# Nanobody substitutions against an HPt domain

An arginine stood out on the helical face of the target, an HPt domain-containing protein from [Limnothrix rosea] IAM M-220, carrying a positive charge among aromatic, aliphatic and polar neighbours.

Target: MNLVDFEKLDKLCGGDDKFCQEVFTTFVKVIPTYFNCLQMSLLEENSEDVLVISCQLRASAKRCCVDEVVKQCLILEKQIEANDLKGARETLERIREVLRRIQDEYPPNVSFLLS

Starting nanobody: QVQLVESGGGLVQVGGSLRLSCVVSGSRYPYGIIGWYRQAPGKRREMVADIELFPISFYAGSVKGRFTISRDNAKKTSYLQMNNVKPEDTGVYYCRLDGDGGYWGQGTQVTVSS

Co-folded model of the target and the binder:
């Protein structure tokens, strides 16, 4: 199963390939910023900031049709709301792994949709 | 709950400028993607611009270079600066906050006249 549902992404962009490339490429570029903010918030046990940053990442991933990131962010948010910090740390590591695979497969300086 | 209220619409001459505002109220703002959409009579609602928490913004091709989206998280407000407006910019402009199912404002009318 591919990490990115490009068929769904193309439909959501209304067939505007240039826009789709811009949105997805930008998402890949900002992955380190989203993850670093999320990681720091969890290390500080700032539950409110974890929820805020996770919600932002989830919205961006949903637009880019990266369903696994959306799923993991939802799990993380529920764990934080339940004060399950051990589970949250494990979920954060899964998020890191998925984001790293995305960066490796889709470097931001390479076109992915029109090839 | 979450409410989005657009303002700043009205009549503007071709080549003129207009600034739209979207104020978000409720328990969970300003966190998400804030977007501006428009709908001309007889047409489908289309994306104009949106902006993420980090000031990363995207524009429809038809408005690039003329419109600028911004957000002020302290004021829980998004702005759409419309410059060099054209007749095809006429329509109802809607603010959206992305979430599960999304939240929409009621819209503000923009009419471009010669």

Numbering is sequential along each chain, not by an antibody scheme. All structures and effects here were computed, and none was confirmed by experiment.

In the starting model, the binder's CDR2 loop met that arginine, Arg63, with Asp50 and Glu52, and laid Phe54, Ile56 and Phe58 across the adjoining surface. Each round modified the running best, initially this design, and was compared with it.

## Round 1: Pro30Gly + Gly99Leu

Neither Pro30 in the binder's CDR1 nor Gly99 in CDR3 touched the target consistently. The predicted effect was positive, and the pair entered the running best. Gly30 made a backbone hydrogen bond to target Gln56, and binder Tyr31 gained packing against target Leu51 and Cys55, while Leu99 found no lasting partner. Removing proline may have freed CDR1 to settle, though neither substitution was tested alone.

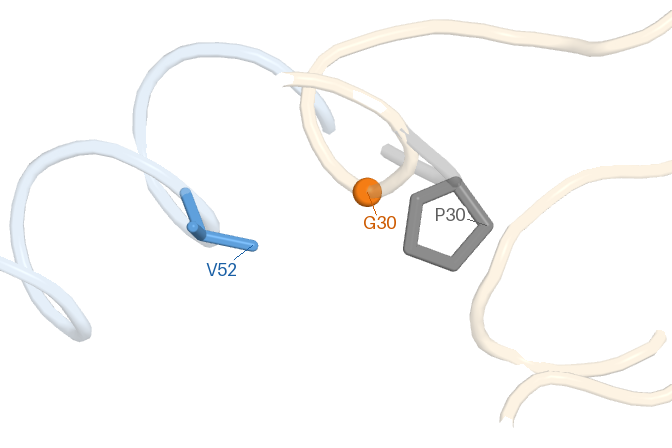
Pro30Gly near target Val52, with the old side chain gray, the new one orange and target residues blue. Dashes in these pictures mark polar contacts in a single prediction; the text goes by what most predictions agree on, which may be fewer bonds.

## Round 2: Glu52Ser + Ile56Asp

In CDR2, binder Glu52 hydrogen-bonded to target Tyr34 and Ser60, and Ile56 rested on target Val30. The variant was predicted to bind far worse and was dropped. It could not be placed reliably on the target. Serine may have been too short for those bonds, and aspartate ill suited to a nonpolar neighbour.

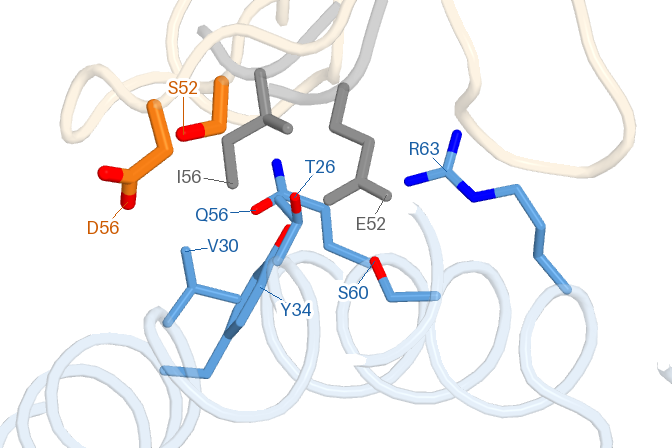
Glu52Ser + Ile56Asp with target Thr26, Val30, Tyr34, Gln56, Ser60 and Arg63.

## Round 3: Leu53Met

Binder Leu53, in CDR2, lay against target Gln56 and hydrogen-bonded to it through the backbone. Predicted binding was essentially unchanged, so leucine stayed. Methionine kept both interactions and added target Val52, suggesting room for either flexible hydrophobic side chain.

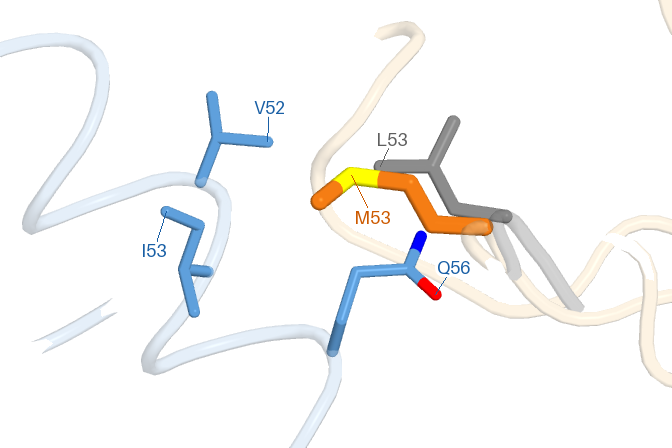
Leu53Met with target Val52, Ile53 and Gln56.

## Round 4: Asp50Leu + Ile56Ser

Binder Asp50 formed a salt bridge with target Arg63, while Ile56 covered target Val30. Together the substitutions were expected to hurt badly and were discarded. No dependable binding geometry emerged. Losing the charge pair, the hydrophobic contact or both could have been responsible.

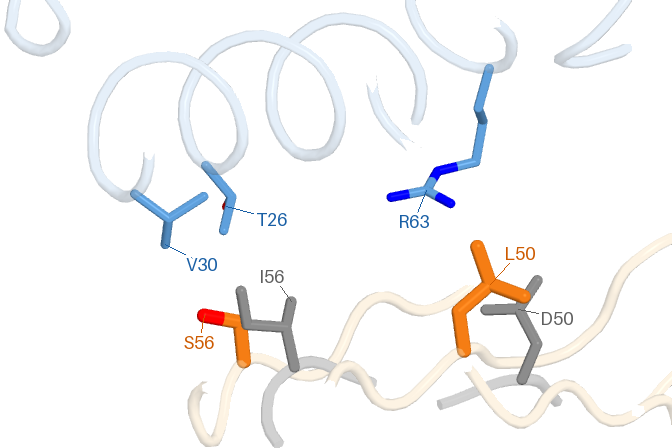
Asp50Leu + Ile56Ser with target Thr26, Val30 and Arg63.

## Round 5: Phe54Met + Phe58Leu

Binder Phe54 sat against target Thr33, Tyr34 and Cys37, and Phe58 spanned target Phe19, Glu22, Val23, Thr26 and Arg63. Replacing both was predicted to diminish binding, and the rings were retained. The variant's placement was uncertain. Both replacements were hydrophobic, so the flat shape of at least one ring probably mattered.

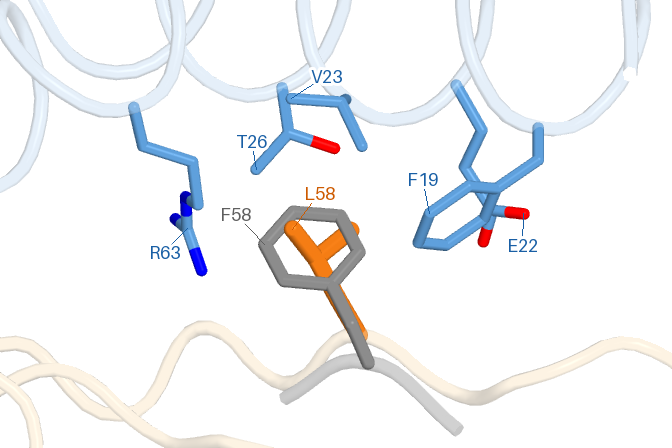
Phe58Leu with target Phe19, Glu22, Val23, Thr26 and Arg63.

## Round 6: Pro55Asp

Binder Pro55, in CDR2, had no persistent contact with the target. The substitution was predicted to boost binding and joined the running best. Asp55 had no such contact either, but nearby Leu53 now reached target Tyr34 and Ile53. The benefit was plausibly indirect, through a small adjustment of the loop.

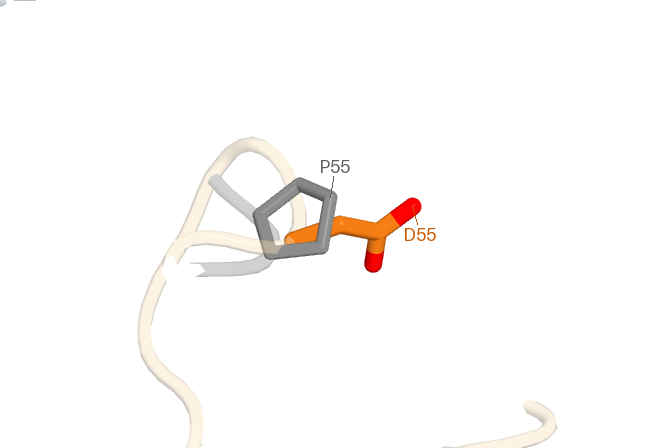
Pro55Asp, with no target residue close enough to be drawn.

## Round 7: Ile33Ser

Ile33, in the binder's CDR1, pressed against target Ala59. The predicted effect was strongly negative, and isoleucine stayed. Serine only grazed target Gln56 and Arg63. Binder Tyr31 also lost its hydrogen bond and packing with target Glu48, and Phe58 left target Phe19. Isoleucine's bulk may have braced the interface well beyond its own contact.

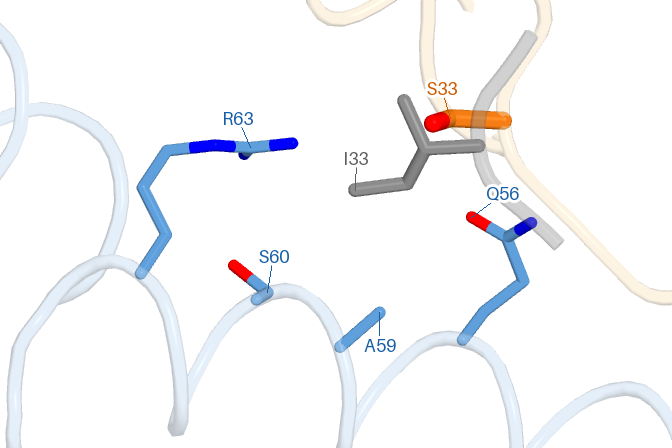
Ile33Ser with target Gln56, Ala59, Ser60 and Arg63.

## Round 8: Asp50Leu + Phe54His

Binder Asp50 paired with target Arg63, and Phe54 covered target Thr33, Tyr34 and Cys37. This combination was predicted to bind much worse and was set aside. The model gave no trustworthy arrangement of the two proteins. Leucine could not supply a salt bridge and histidine offered a smaller, more polar ring, but their shares of the loss could not be separated.

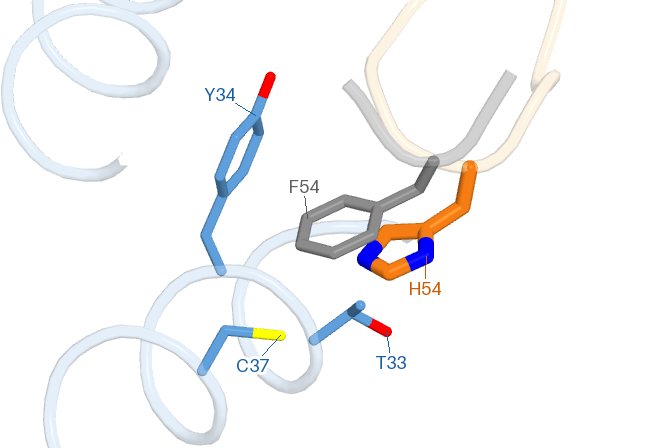
Phe54His with target Thr33, Tyr34 and Cys37.

## Round 9: Phe58Arg

The ring of binder Phe58 stretched across the target from Phe19 to Arg63. Arginine here was expected to hurt and was not adopted. It retained target Val23 and Thr26 but brought a positive charge close to Arg63. Binder Glu52 lost its bonds to target Ser60 and Arg63, although it gained packing on Tyr34, and binder Asp100 paired with target Arg58. Repulsion and the missing ring probably outweighed those gains.

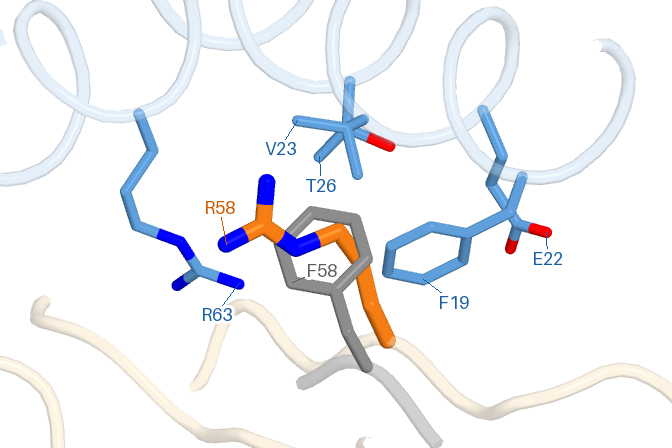
Phe58Arg with target Phe19, Glu22, Val23, Thr26 and Arg63.

## Round 10: Glu52Leu

Binder Glu52 hydrogen-bonded to target Tyr34 and Ser60 and formed a salt bridge with Arg63. Leucine was predicted to diminish binding sharply, so glutamate remained. Leu52 merely leaned on Ser60, and binder Phe58 lost target Glu22. Nonpolar bulk apparently could not replace a carboxylate serving three polar partners.

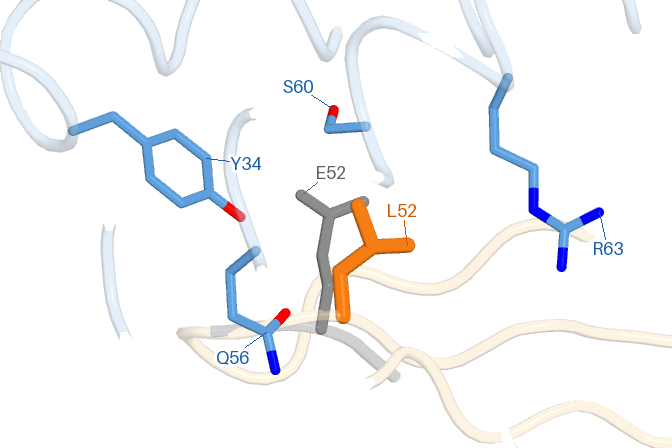
Glu52Leu with target Tyr34, Gln56, Ser60 and Arg63.

## Round 11: Asp50Tyr

Binder Asp50 supplied the other salt bridge to target Arg63. The predicted effect of tyrosine was severely negative, and it was rejected. No reliable bound orientation was found. As in both Asp50Leu variants, a larger neutral residue had replaced the acid, so lost charge, crowding or both may have been at work.

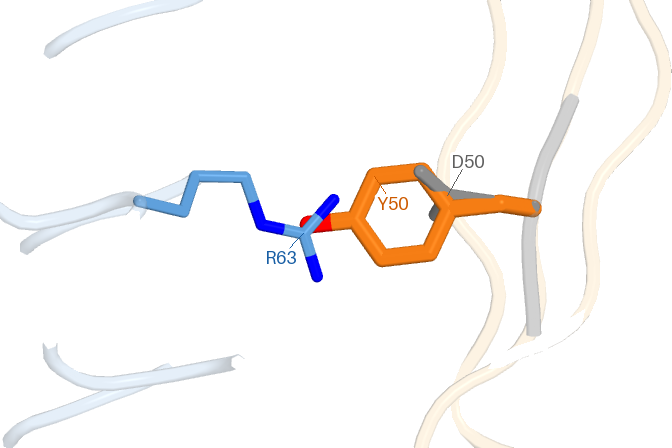
Asp50Tyr, laid onto the earlier design's pose, with target Arg63.

## Round 12: Phe54Val

Binder Phe54 lay over target Thr33, Tyr34 and Cys37. With valine, the design was predicted to bind far worse and went no further. Val54 scarcely reached Thr33 and Tyr34, and binder Leu53 lost target Ile53. Alongside the methionine and histidine variants, this suggested that the patch needed a large hydrophobic ring.

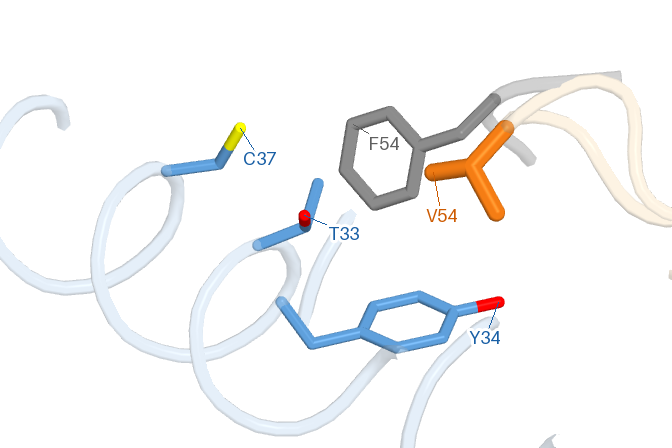
Phe54Val with target Thr33, Tyr34 and Cys37.

## Round 13: Gly32Asp

Gly32, in the binder's CDR1, made a backbone hydrogen bond to target Gln56. Aspartate was expected to hurt greatly, and glycine was kept. That bond survived, but Gly30's bond to Gln56 gave way to one from binder Tyr31, which lost packing on target Glu48 and Leu51. Adding a charged side chain seemed to rearrange a closely fitted loop.

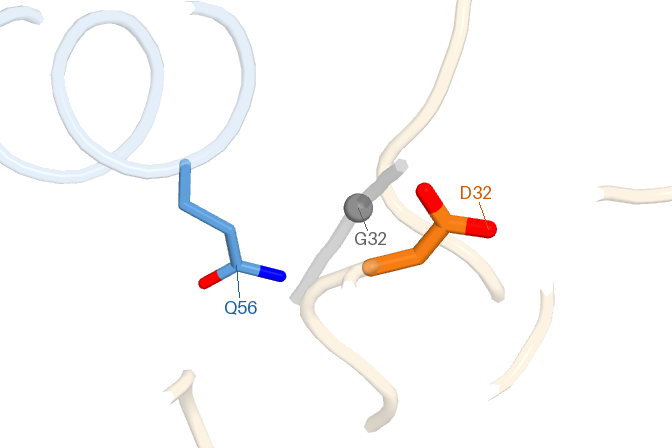
Gly32Asp with target Gln56.

## Round 14: Tyr31Asn + Glu52Gly

Binder Tyr31 hydrogen-bonded to target Glu48 and contacted Glu48, Leu51, Val52 and Cys55, while Glu52 engaged target Tyr34, Ser60 and Arg63. The pair was predicted to diminish binding heavily and was abandoned. Asn31 kept only Val52 and Cys55, and Gly52 just brushed target Gln56, although binder Asp100 gained a salt bridge to target Arg58. Losing Glu52 might have sufficed, leaving the cost at position 31 unknown.

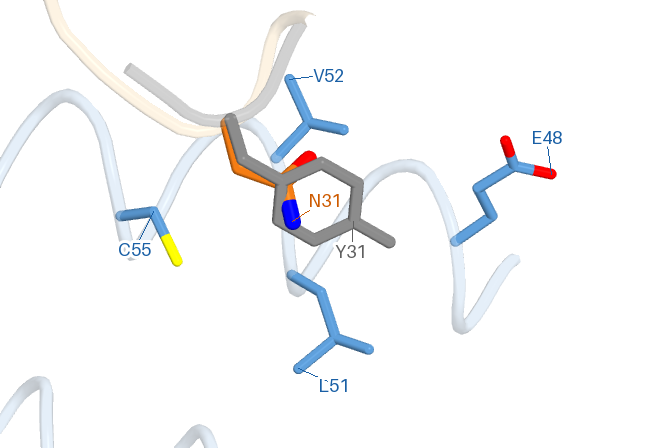
Tyr31Asn with target Glu48, Leu51, Val52 and Cys55.

## Round 15: Tyr29Phe + Leu53Met

Binder Tyr29, in CDR1, had no regular target partner, whereas Leu53 touched target Tyr34, Ile53 and Gln56, with a backbone bond to the last. The variant was predicted to bind better and became the running best. Met53 reproduced leucine's contacts and Phe29 made no stable ones, leaving the gain unexplained. Leu53Met had been neutral before Pro55Asp was present, but that did not establish which substitution helped here.

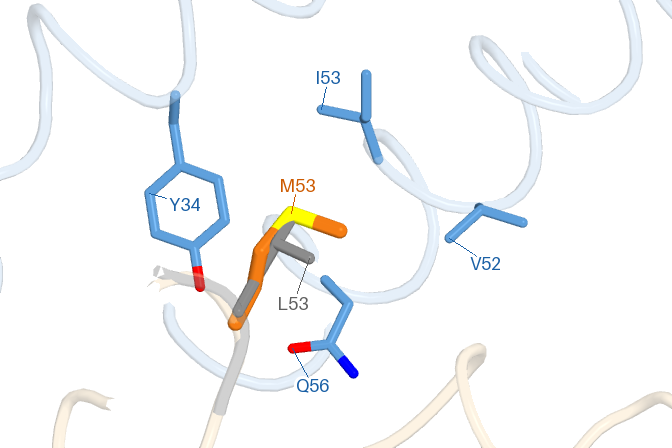
Leu53Met with target Tyr34, Val52, Ile53 and Gln56.

## Round 16: Tyr31Ile + Glu52His

Binder Tyr31 rested on target Leu51, Val52 and Cys55, and Glu52 bonded to target Tyr34, Ser60 and Arg63. The predicted effect was strongly negative, so the running best stood. Ile31 lost Leu51 but made a backbone bond to target Gln56, and His52 bonded to and stacked against only Tyr34.

The nanobody shifted, its Ile33, Tyr37 and Arg44 gaining target Ser60, Phe19 and Asp16, respectively. Meanwhile binder Phe54 left target Thr33 and Tyr34, and Ile56 left target Val30. The missing carboxylate was again a plausible cause, though not isolated.

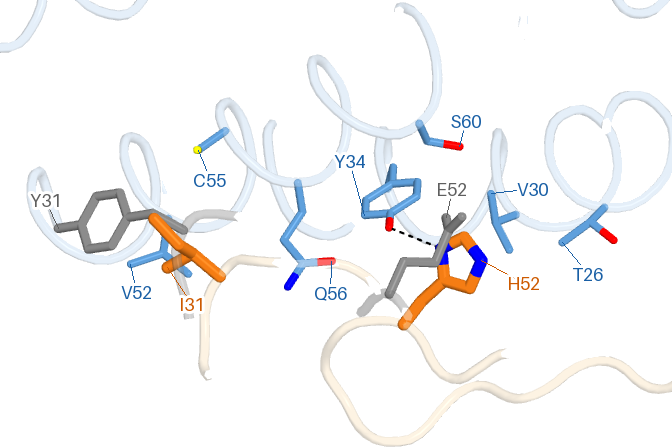
Tyr31Ile + Glu52His with target Thr26, Val30, Tyr34, Val52, Cys55, Gln56 and Ser60.

## The resulting design

The best design overall came from round 15 and carried Tyr29Phe + Pro30Gly + Leu53Met + Pro55Asp + Gly99Leu. It was predicted to bind far better than the start, with moderate confidence in the modelled interface.

Final nanobody: QVQLVESGGGLVQVGGSLRLSCVVSGSRFGYGIIGWYRQAPGKRREMVADIEMFDISFYAGSVKGRFTISRDNAKKTSYLQMNNVKPEDTGVYYCRLDLDGGYWGQGTQVTVSS

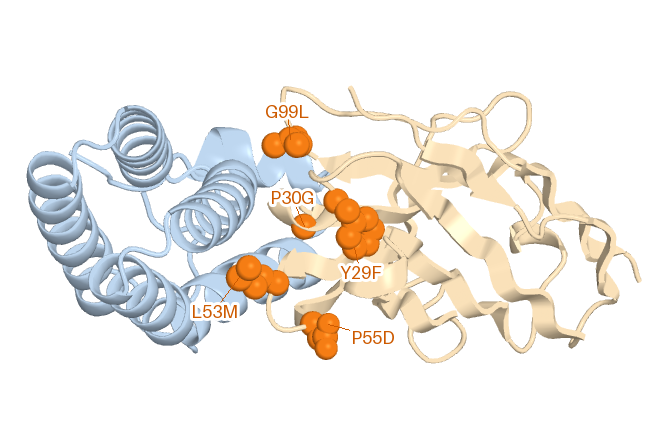
The final complex, target pale blue and binder pale orange, with side chains that differ from the start as orange spheres.

## What this target wants

The predictions favored acids at binder positions 50 and 52: aspartate facing target Arg63, and glutamate linking Arg63, Tyr34 and Ser60. Around them, they favored phenylalanine at 54 over target Thr33, Tyr34 and Cys37, phenylalanine at 58 over the patch around target Phe19 and Val23, and isoleucine at 33 against target Ala59. Position 53 accepted leucine or methionine. Binder Tyr31 and Ile56 also supplied packing, but were only replaced alongside other substitutions.

In CDR1, the best model used the backbones of Gly30 and Gly32 to hold target Gln56. Predicted gains came with changes at loop positions that had lacked steady contact, including both replaced prolines. The predictions argued against removing either acid, shrinking the hydrophobic residues at 33 and 54, putting aspartate at 32, or bringing positive charge close to target Arg63.